Student: At the site on this target there is a tryptophan in a strand, the bulkiest side chain there, and I'd like to know what a binder should put against it and its neighbours. The target is bacterial NADH-quinone oxidoreductase, possibly just one domain of it.
Target sequence: MMIIKDAIRERLGNKIIAWEEKSSRRVYFTVAKEDILEAARLLFKELGLRFAIASGADTTEALEILYHFSYDKNGEFYSVRVLLRDKAHPEIDSLARLFPGAEWIEREIWEMLGIKFKGHPNLKRLLLAEDWPEGNYPLRRESS
The binder is a nanobody, numbered straight along its chain.
Starting design: EVQLVESGGGLVQAGGSLRLSCVASGIASISYAMAWYRQPPGNERDWVATINQVGTHYADSVKGRFTVSRDNAKNTLYLQMNSLEPEDTATYYCWDLYYEIWGQGTLVTVSS

The two are predicted to dock like this:
């Protein structure tokens, strides 16, 4: 029986910025944006986890993306967190080439938060009207 | 303003030891994930060691000879370097993985 969290620690060890076990079945860990493709390839291609969903948020310190993966054989859930500190020009490698399920959610995150997904096959608006103002991202925090 | 300052570098004979320090200022505590890198003369910056919440991690070239540690009360990251070789000659930098900041570097020269 493969132990998923041991494989992650072995393969990504030095690249882990933060590690949090919320429960025996729910793990959150943080990597740099430059390491997201390696982390996602490990989880999806090598360890056989299913990509469930991603979410974006505009926090005080950074734009945040959470990528959620499920190991359906035992119900374990792994969430990979990345922080994008350059809110003026936020970008990260697209995961759409690893698994098509990322394509739609990356388009949504881009149009709502302005995070550019490098290498995305079709980074066009999904939810916002075509005449919506460029640079106006509905889920960004307003400056005080 | 977060700043990292390395110290402890110098000239040492092959087989010798040095202990490097990296002191953080402008923050209440150093981040959970801290690393050492080194830049040999005329070369790119190479990863050496990391300490984080899942353990300590080392490049193959230094494993067994170098030990990374931290003293949170002093906001200090350490690198103990034993059995030094001329190939260890480099400027050593500390790196905060969370804040993404470099120190200014400390030069280590290992002579044969």
């Amino acid at each position: 029986m493969m132990i998923i969290k041991d494989a992650i620690r072995e393969r990504l060890g030095n690249k882990i910025i933060a590690w949090e076990e919320k429960s025996s079945r729910r793990v959150y860990f943080t990597v740099a944006k430059e390491d997201i493709l390696e982390a996602a390839r490990l989880l999806f291609k090598e360890l056989g986890l299913r990509f469930a969903i991603a979410s974006g948020a505009d926090t005080t310190e950074a734009l945040e993306i959470l990528y959620h993966f499920s190991y359906d054989k035992n119900g374990e859930f792994y969430s990979v967190r990345v922080l994008l500190r350059d809110k003026a020009h936020p970008e990260i490698d697209s995961l759409a080439r690893l698994f098509p399920g990322a394509e739609w959610i990356e388009r949504e995150i881009w149009e709502m938060l302005g995070i550019k997904f490098k290498g995305h096959p079709n980074l066009k608006r999904l939810l916002l009207a075509e005449d919506w103002p460029e640079g106006n991202y509905p889920l960004r925090r307003e400056s005080s | 303003e977060v700043q990292l300052v390395e110290s402890g570098g110098g000239l040492v004979q092959a087989g010798g030891s040095l202990r490097l320090s990296c002191v953080a200022s402008g923050i209440a505590s150093i981040s959970y994930a801290m690393a050492w890198y080194r830049q040999p003369p005329g070369n790119e910056r190479d990863w050496v060691a990391t300490i984080n919440q899942v353990g300590t991690h080392y490049a193959d070239s230094v494993k067994g000879r170098f030990t990374v540690s931290r003293d949170n009360a002093k906001n200090t990251l350490y690198l103990q370097m034993n059995s030094l070789e001329p190939e260890d000659t480099a400027t050593y930098y500390c790196w905060d993985l969370y804040y993404e900041i470099w120190g200014q570097g400390t030069l280590v020269t290992v002579s044969s």

Tutor: That tryptophan is target W19. Everything we say here about structure or binding comes from computation, and none of it has been measured. In the starting model, three binder loops cover a helix end (target R9, G13, N14), the strand with I17 and W19, and a patch formed by E61, L83 and R85. The starting design is our first baseline.

Student: Take a double substitution first, N52E with E100L. In CDR2, binder N52 uses its side chain to hydrogen-bond the backbone of target G13 and I16. In CDR3, binder E100 sits near target E34, which has the same charge. How does the pair do?

Tutor: It is a far poorer predicted binder, so the baseline stays. Neither new residue has a contact that can be read with confidence. Perhaps the acid at 52 is a poor replacement for the neutral amide, but the two changes came together and can't be separated.

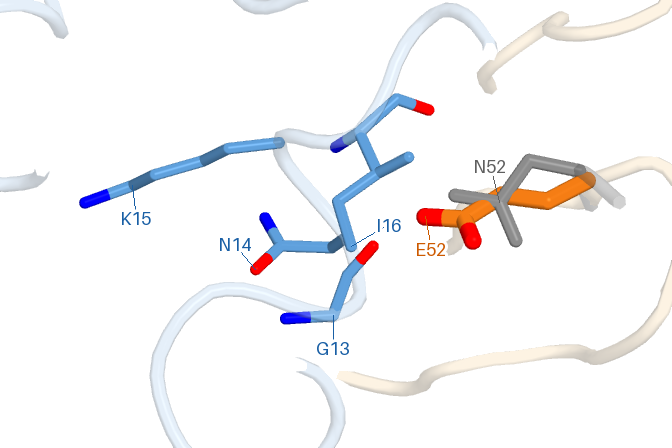
N52E, with the old side chain in gray, the new one in orange and target residues G13, N14, K15 and I16 in blue, laid onto the earlier design's pose. Dashes in these pictures mark polar contacts in a single prediction; some don't hold up in repeat predictions, and the text doesn't count them.

Student: Next, V54G and L97T together. Binder V54, in CDR2, touches target R9, I16 and W19, while binder L97, in CDR3, rests against target I17.

Tutor: This design is also a far poorer predicted binder, and the baseline is unchanged. The model no longer places either residue reliably. Both substitutions trim greasy surface, glycine most of all, which may be the problem, though the pair doesn't say which loss matters more.

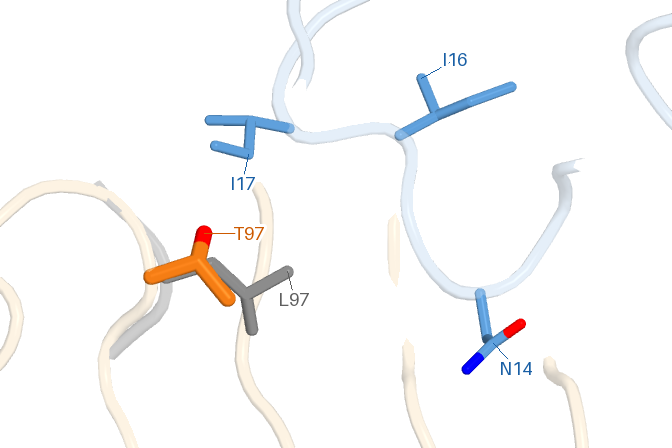
L97T beside target N14, I16 and I17, laid onto the earlier design's pose.

Student: What if position 97 gets bigger instead? L97Y alone would offer target I17 an aromatic ring.

Tutor: It makes a far poorer predicted binder, and we keep the baseline. Y97 still touches target I17, but contacts disappear elsewhere: binder V54 loses W19 and binder Y98 loses I17. A plausible reading is that the larger ring disturbs its neighbours.

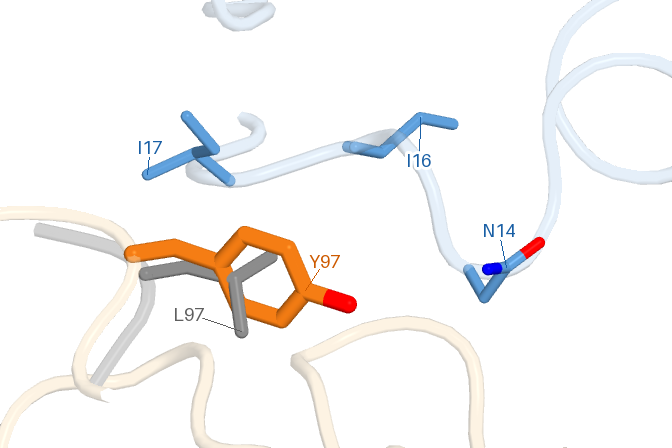
L97Y beside target N14, I16 and I17.

Student: And L97W, which swaps the same leucine for the largest side chain of all?

Tutor: Again a far poorer predicted binder, so the baseline holds. The leucine's contact with target I17 is replaced by nothing the model is sure of. Sheer size is a likely culprit, in line with the tyrosine result.

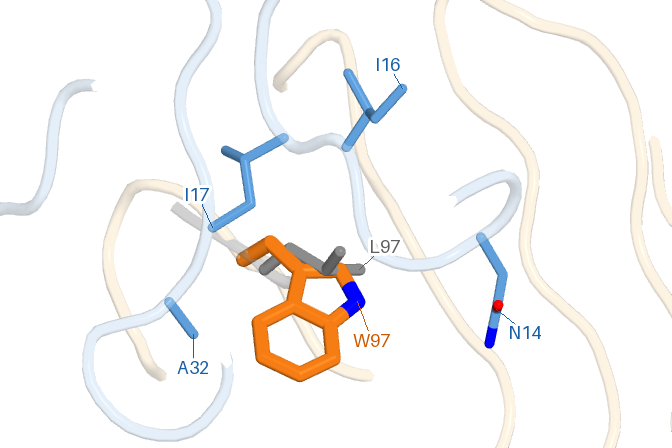
L97W with target N14, I16, I17 and A32.

Student: Let's move to CDR2. Binder T50 is a small residue lying against target N14. Would T50H give it more to hold?

Tutor: No, T50H is a far poorer predicted binder and isn't carried forward. The contact with target N14 can't be made out with any confidence. Histidine is much bulkier than threonine, and this spot may not have room for it.

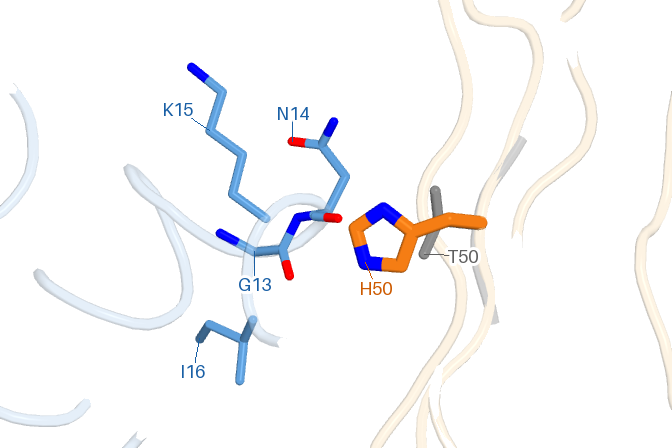
T50H near target G13, N14, K15 and I16, laid onto the earlier design's pose.

Student: Now H57N plus L97K. Binder H57, in CDR2, covers target G13 and N14, and L97 still meets I17. The pair brings in a smaller polar residue and a positive charge.

Tutor: The combination is a far poorer predicted binder, and the baseline remains. Neither position keeps a dependable contact. A charged lysine is an unlikely partner for the greasy side chain of target I17, but this design alone can't divide the blame.

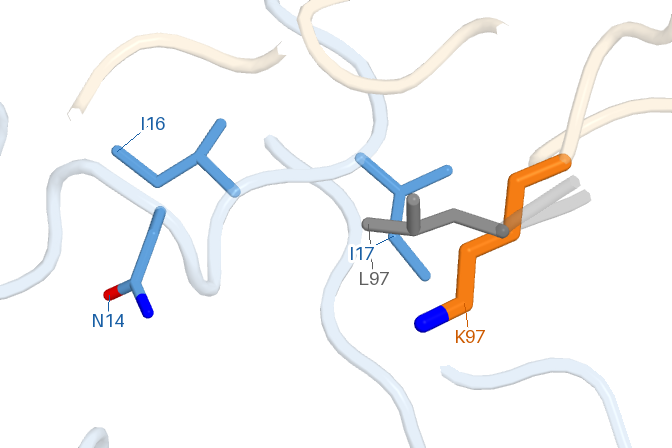
L97K with target N14, I16 and I17.

Student: V54I is a gentler idea. It adds one carbon to the binder side chain that touches target R9, I16 and W19.

Tutor: That is a better predicted binder, and it becomes the new baseline. I54 still touches target R9 and W19, and its listed contact with I16 gives way to one with G13. The extra greasy surface probably suits this pocket of mixed neighbours.

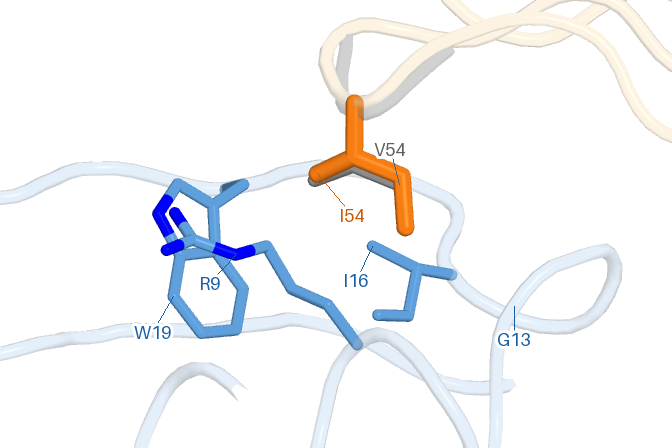
V54I among target R9, G13, I16 and W19.

Student: With isoleucine now at 54, I54M would keep the residue greasy but make it longer and unbranched.

Tutor: Yet it is a far poorer predicted binder, and the baseline keeps I54. M54 touches target R9, I16 and W19, much the same set as before, so the contacts don't explain the drop. The lost branching might matter, but that is only a guess.

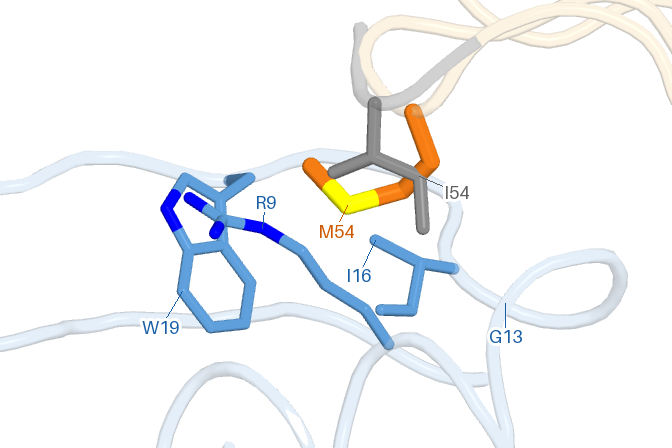
I54M among target R9, G13, I16 and W19.

Student: Then Q53N with L97Y. Binder Q53, in CDR2, uses its side chain to hydrogen-bond the backbone of target W19. Asparagine has the same amide on a shorter arm.

Tutor: The pair is a far poorer predicted binder, so neither substitution is kept. N53 holds the bond to W19 and even rests against its side chain. The losses are at binder Y98, which gives up target I17, E61 and its packing on R85. Since L97Y also did badly alone, on the earlier baseline, it is a likely contributor; Q53N by itself remains unjudged.

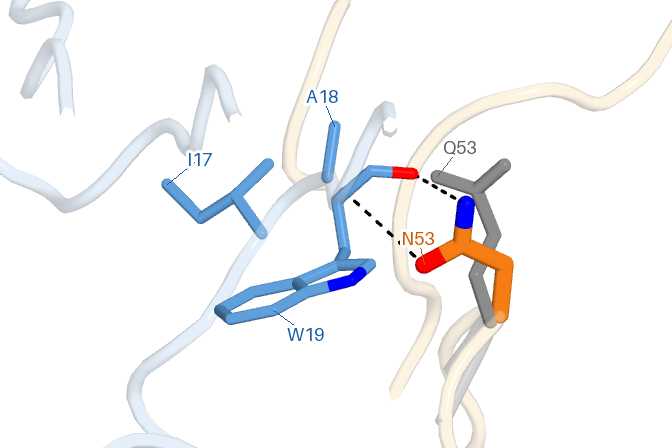
Q53N beside target I17, A18 and W19.

Student: H57N came up earlier in a pair. What does it do alone, against target G13 and N14?

Tutor: It is a poorer predicted binder, though not drastically so, and the baseline keeps H57. N57 still reaches both target residues, while binder I54 loses its contact with G13. Asparagine's smaller surface, without the ring, may cover the helix end less well.

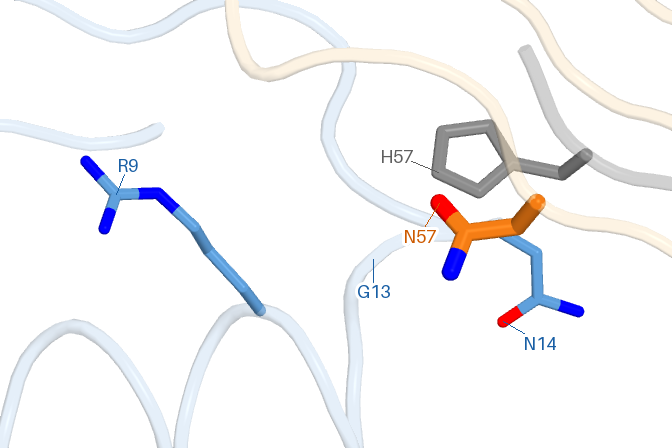
H57N near target R9, G13 and N14.

Student: Back to binder E100, close to the like-charged target E34. E100Y removes that clash of charges and adds a ring.

Tutor: Even so, it is a far poorer predicted binder, and E100 stays in the baseline. Y100 gains a contact with target A32, and the repulsion is gone, so on paper it should help. The contacts give no reason for the result.

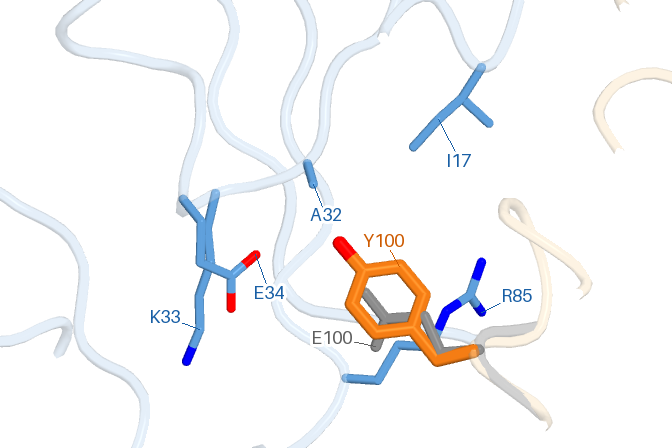
E100Y with target I17, A32, K33, E34 and R85.

Student: N52Q keeps the amide that bonds to the backbone of target G13 and I16, but on a longer side chain. Is the chemistry enough?

Tutor: Apparently not: N52Q is a far poorer predicted binder, and the baseline is unchanged. The model shows no trustworthy contact for Q52. As the amide itself is preserved, the added length is the natural suspect.

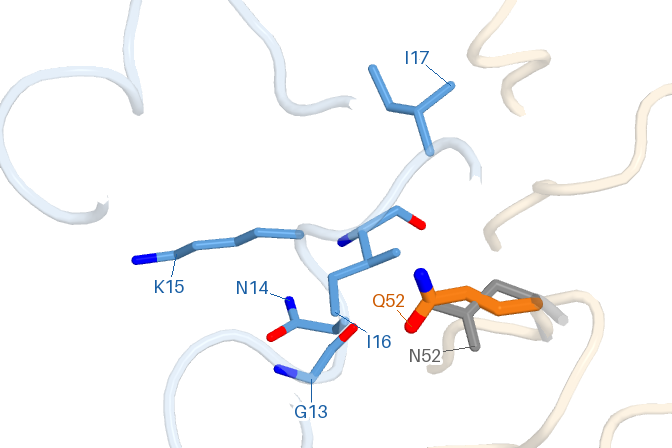
N52Q near target G13, N14, K15, I16 and I17, laid onto the earlier design's pose.

Student: L97D puts a negative charge where the binder's leucine meets target I17.

Tutor: This one is a far poorer predicted binder too, and L97 is retained. The contact with I17 can no longer be relied on. Aspartate is short and charged, so it probably offers that greasy residue very little.

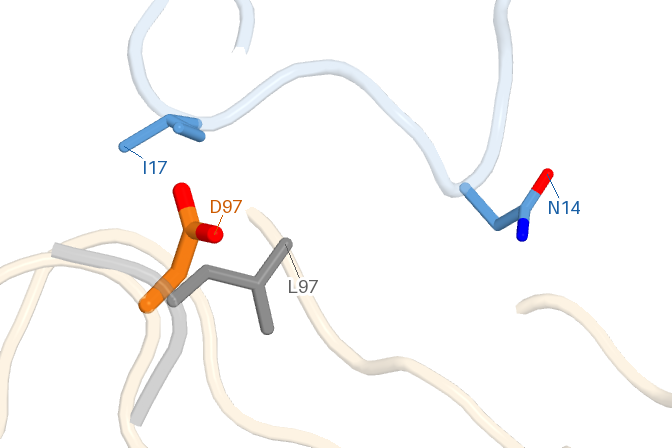
L97D beside target N14 and I17, laid onto the earlier design's pose.

Student: Binder Y98 looks busy. It touches target I17, L83 and R85, its side chain hydrogen-bonds E61, and its own backbone bonds to R85. What does Y98P leave?

Tutor: A poorer predicted binder, by a plain margin, so the baseline keeps Y98. P98 retains I17 and the backbone bond to R85, but L83 and the E61 bond are lost. Proline has neither the ring nor the hydroxyl, which fits the decline.

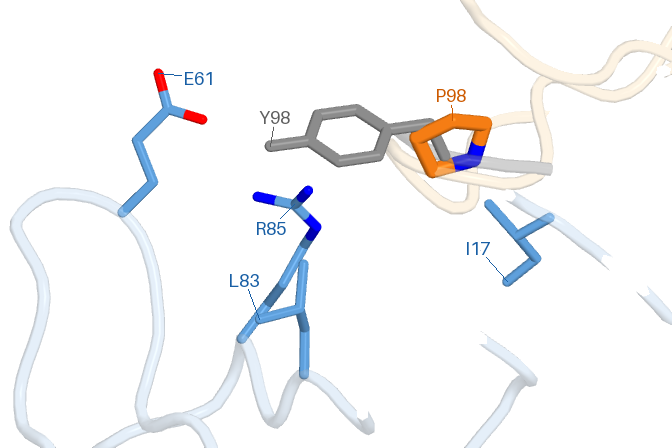
Y98P with target I17, E61, L83 and R85.

Student: Now Y32N with L97M. Binder Y32, in CDR1, only grazes target I17, and L97M swaps one greasy side chain for a longer, more flexible one.

Tutor: Together they make a better predicted binder, and both enter the baseline. M97 keeps target I17 and adds K15, while N32 has no steady contact and I54 loses G13. The methionine's added reach may help, but the pair doesn't show how much credit belongs to either change.

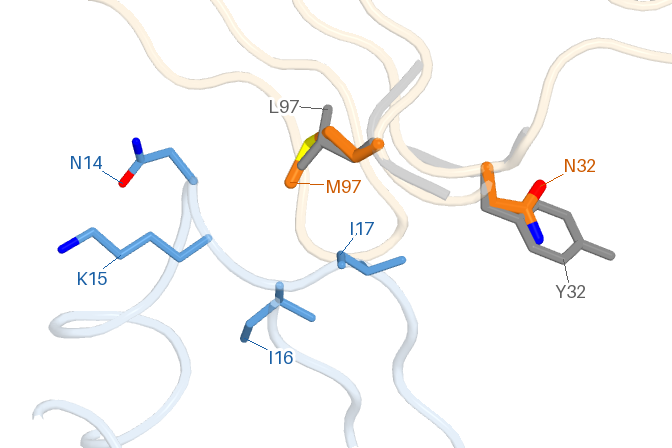
L97M and Y32N with target N14, K15, I16 and I17.

Student: Last for CDR3, Y98R with Y99W. An arginine could pair with target E61, though R85 is nearby, and binder Y99 so far barely meets R85.

Tutor: The two designs are about equal as predicted binders, so the baseline stays put. R98 forms a salt bridge with E61 and keeps I17 and the backbone bond to R85, but it loses L83 and sits near R85's like charge. W99 gains E61 and R85. Gains and costs may roughly cancel.

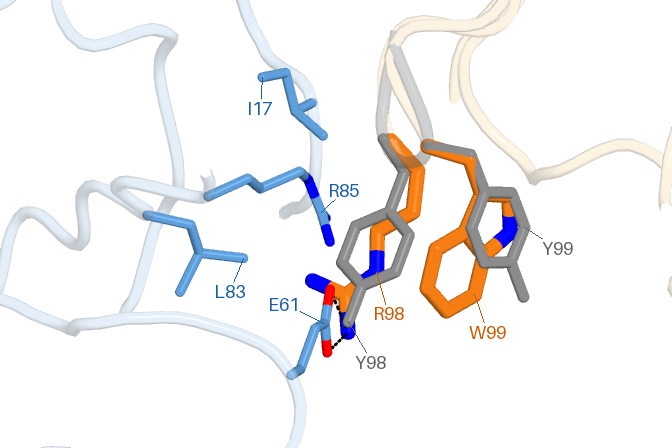
Y98R and Y99W with target I17, E61, L83 and R85.

Student: So which design is the overall best?

Tutor: The one carrying V54I, Y32N and L97M, a far better predicted binder than the starting design.
Final design: EVQLVESGGGLVQAGGSLRLSCVASGIASISNAMAWYRQPPGNERDWVATINQIGTHYADSVKGRFTVSRDNAKNTLYLQMNSLEPEDTATYYCWDMYYEIWGQGTLVTVSS

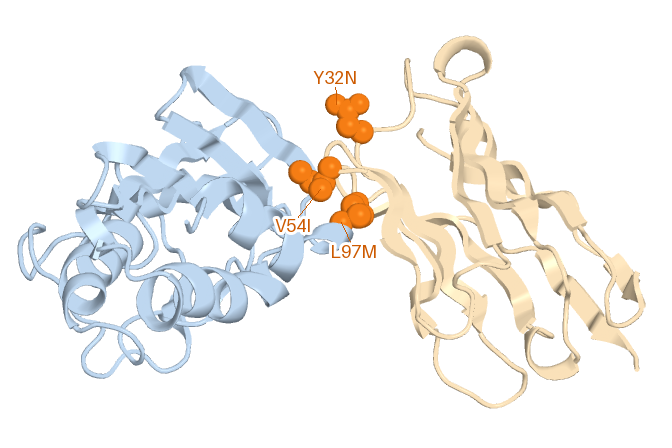
The whole final complex, with the target in pale blue, the binder in pale orange and the side chains that differ from the start as orange spheres.

Student: What, then, does this target want from a binder?

Tutor: The predictions favor a branched, greasy side chain at 54, against target R9 and W19: isoleucine over valine, and not methionine. At 97, facing I17, they favor a greasy chain without a ring. Leucine serves, and methionine does well alongside Y32N; tyrosine, tryptophan and aspartate each fail alone, while threonine and lysine were seen only in failing pairs.

Position 52 wants asparagine's short amide for the backbone of G13 and I16, and even glutamine is a poor stand-in. Keep threonine at 50 rather than histidine, and histidine at 57 rather than asparagine. Q53 bonds to W19's backbone, but its replacement was never tested alone.

At 98, a side chain that can engage E61 looks useful: tyrosine does so, arginine matches it when paired with Y99W, and proline falls short. Leave E100 alone, despite its awkward charge near E34, because tyrosine there is far poorer for reasons the contacts don't reveal. Above all, avoid judging a substitution by its own contacts only, since several that kept theirs still came out poorer.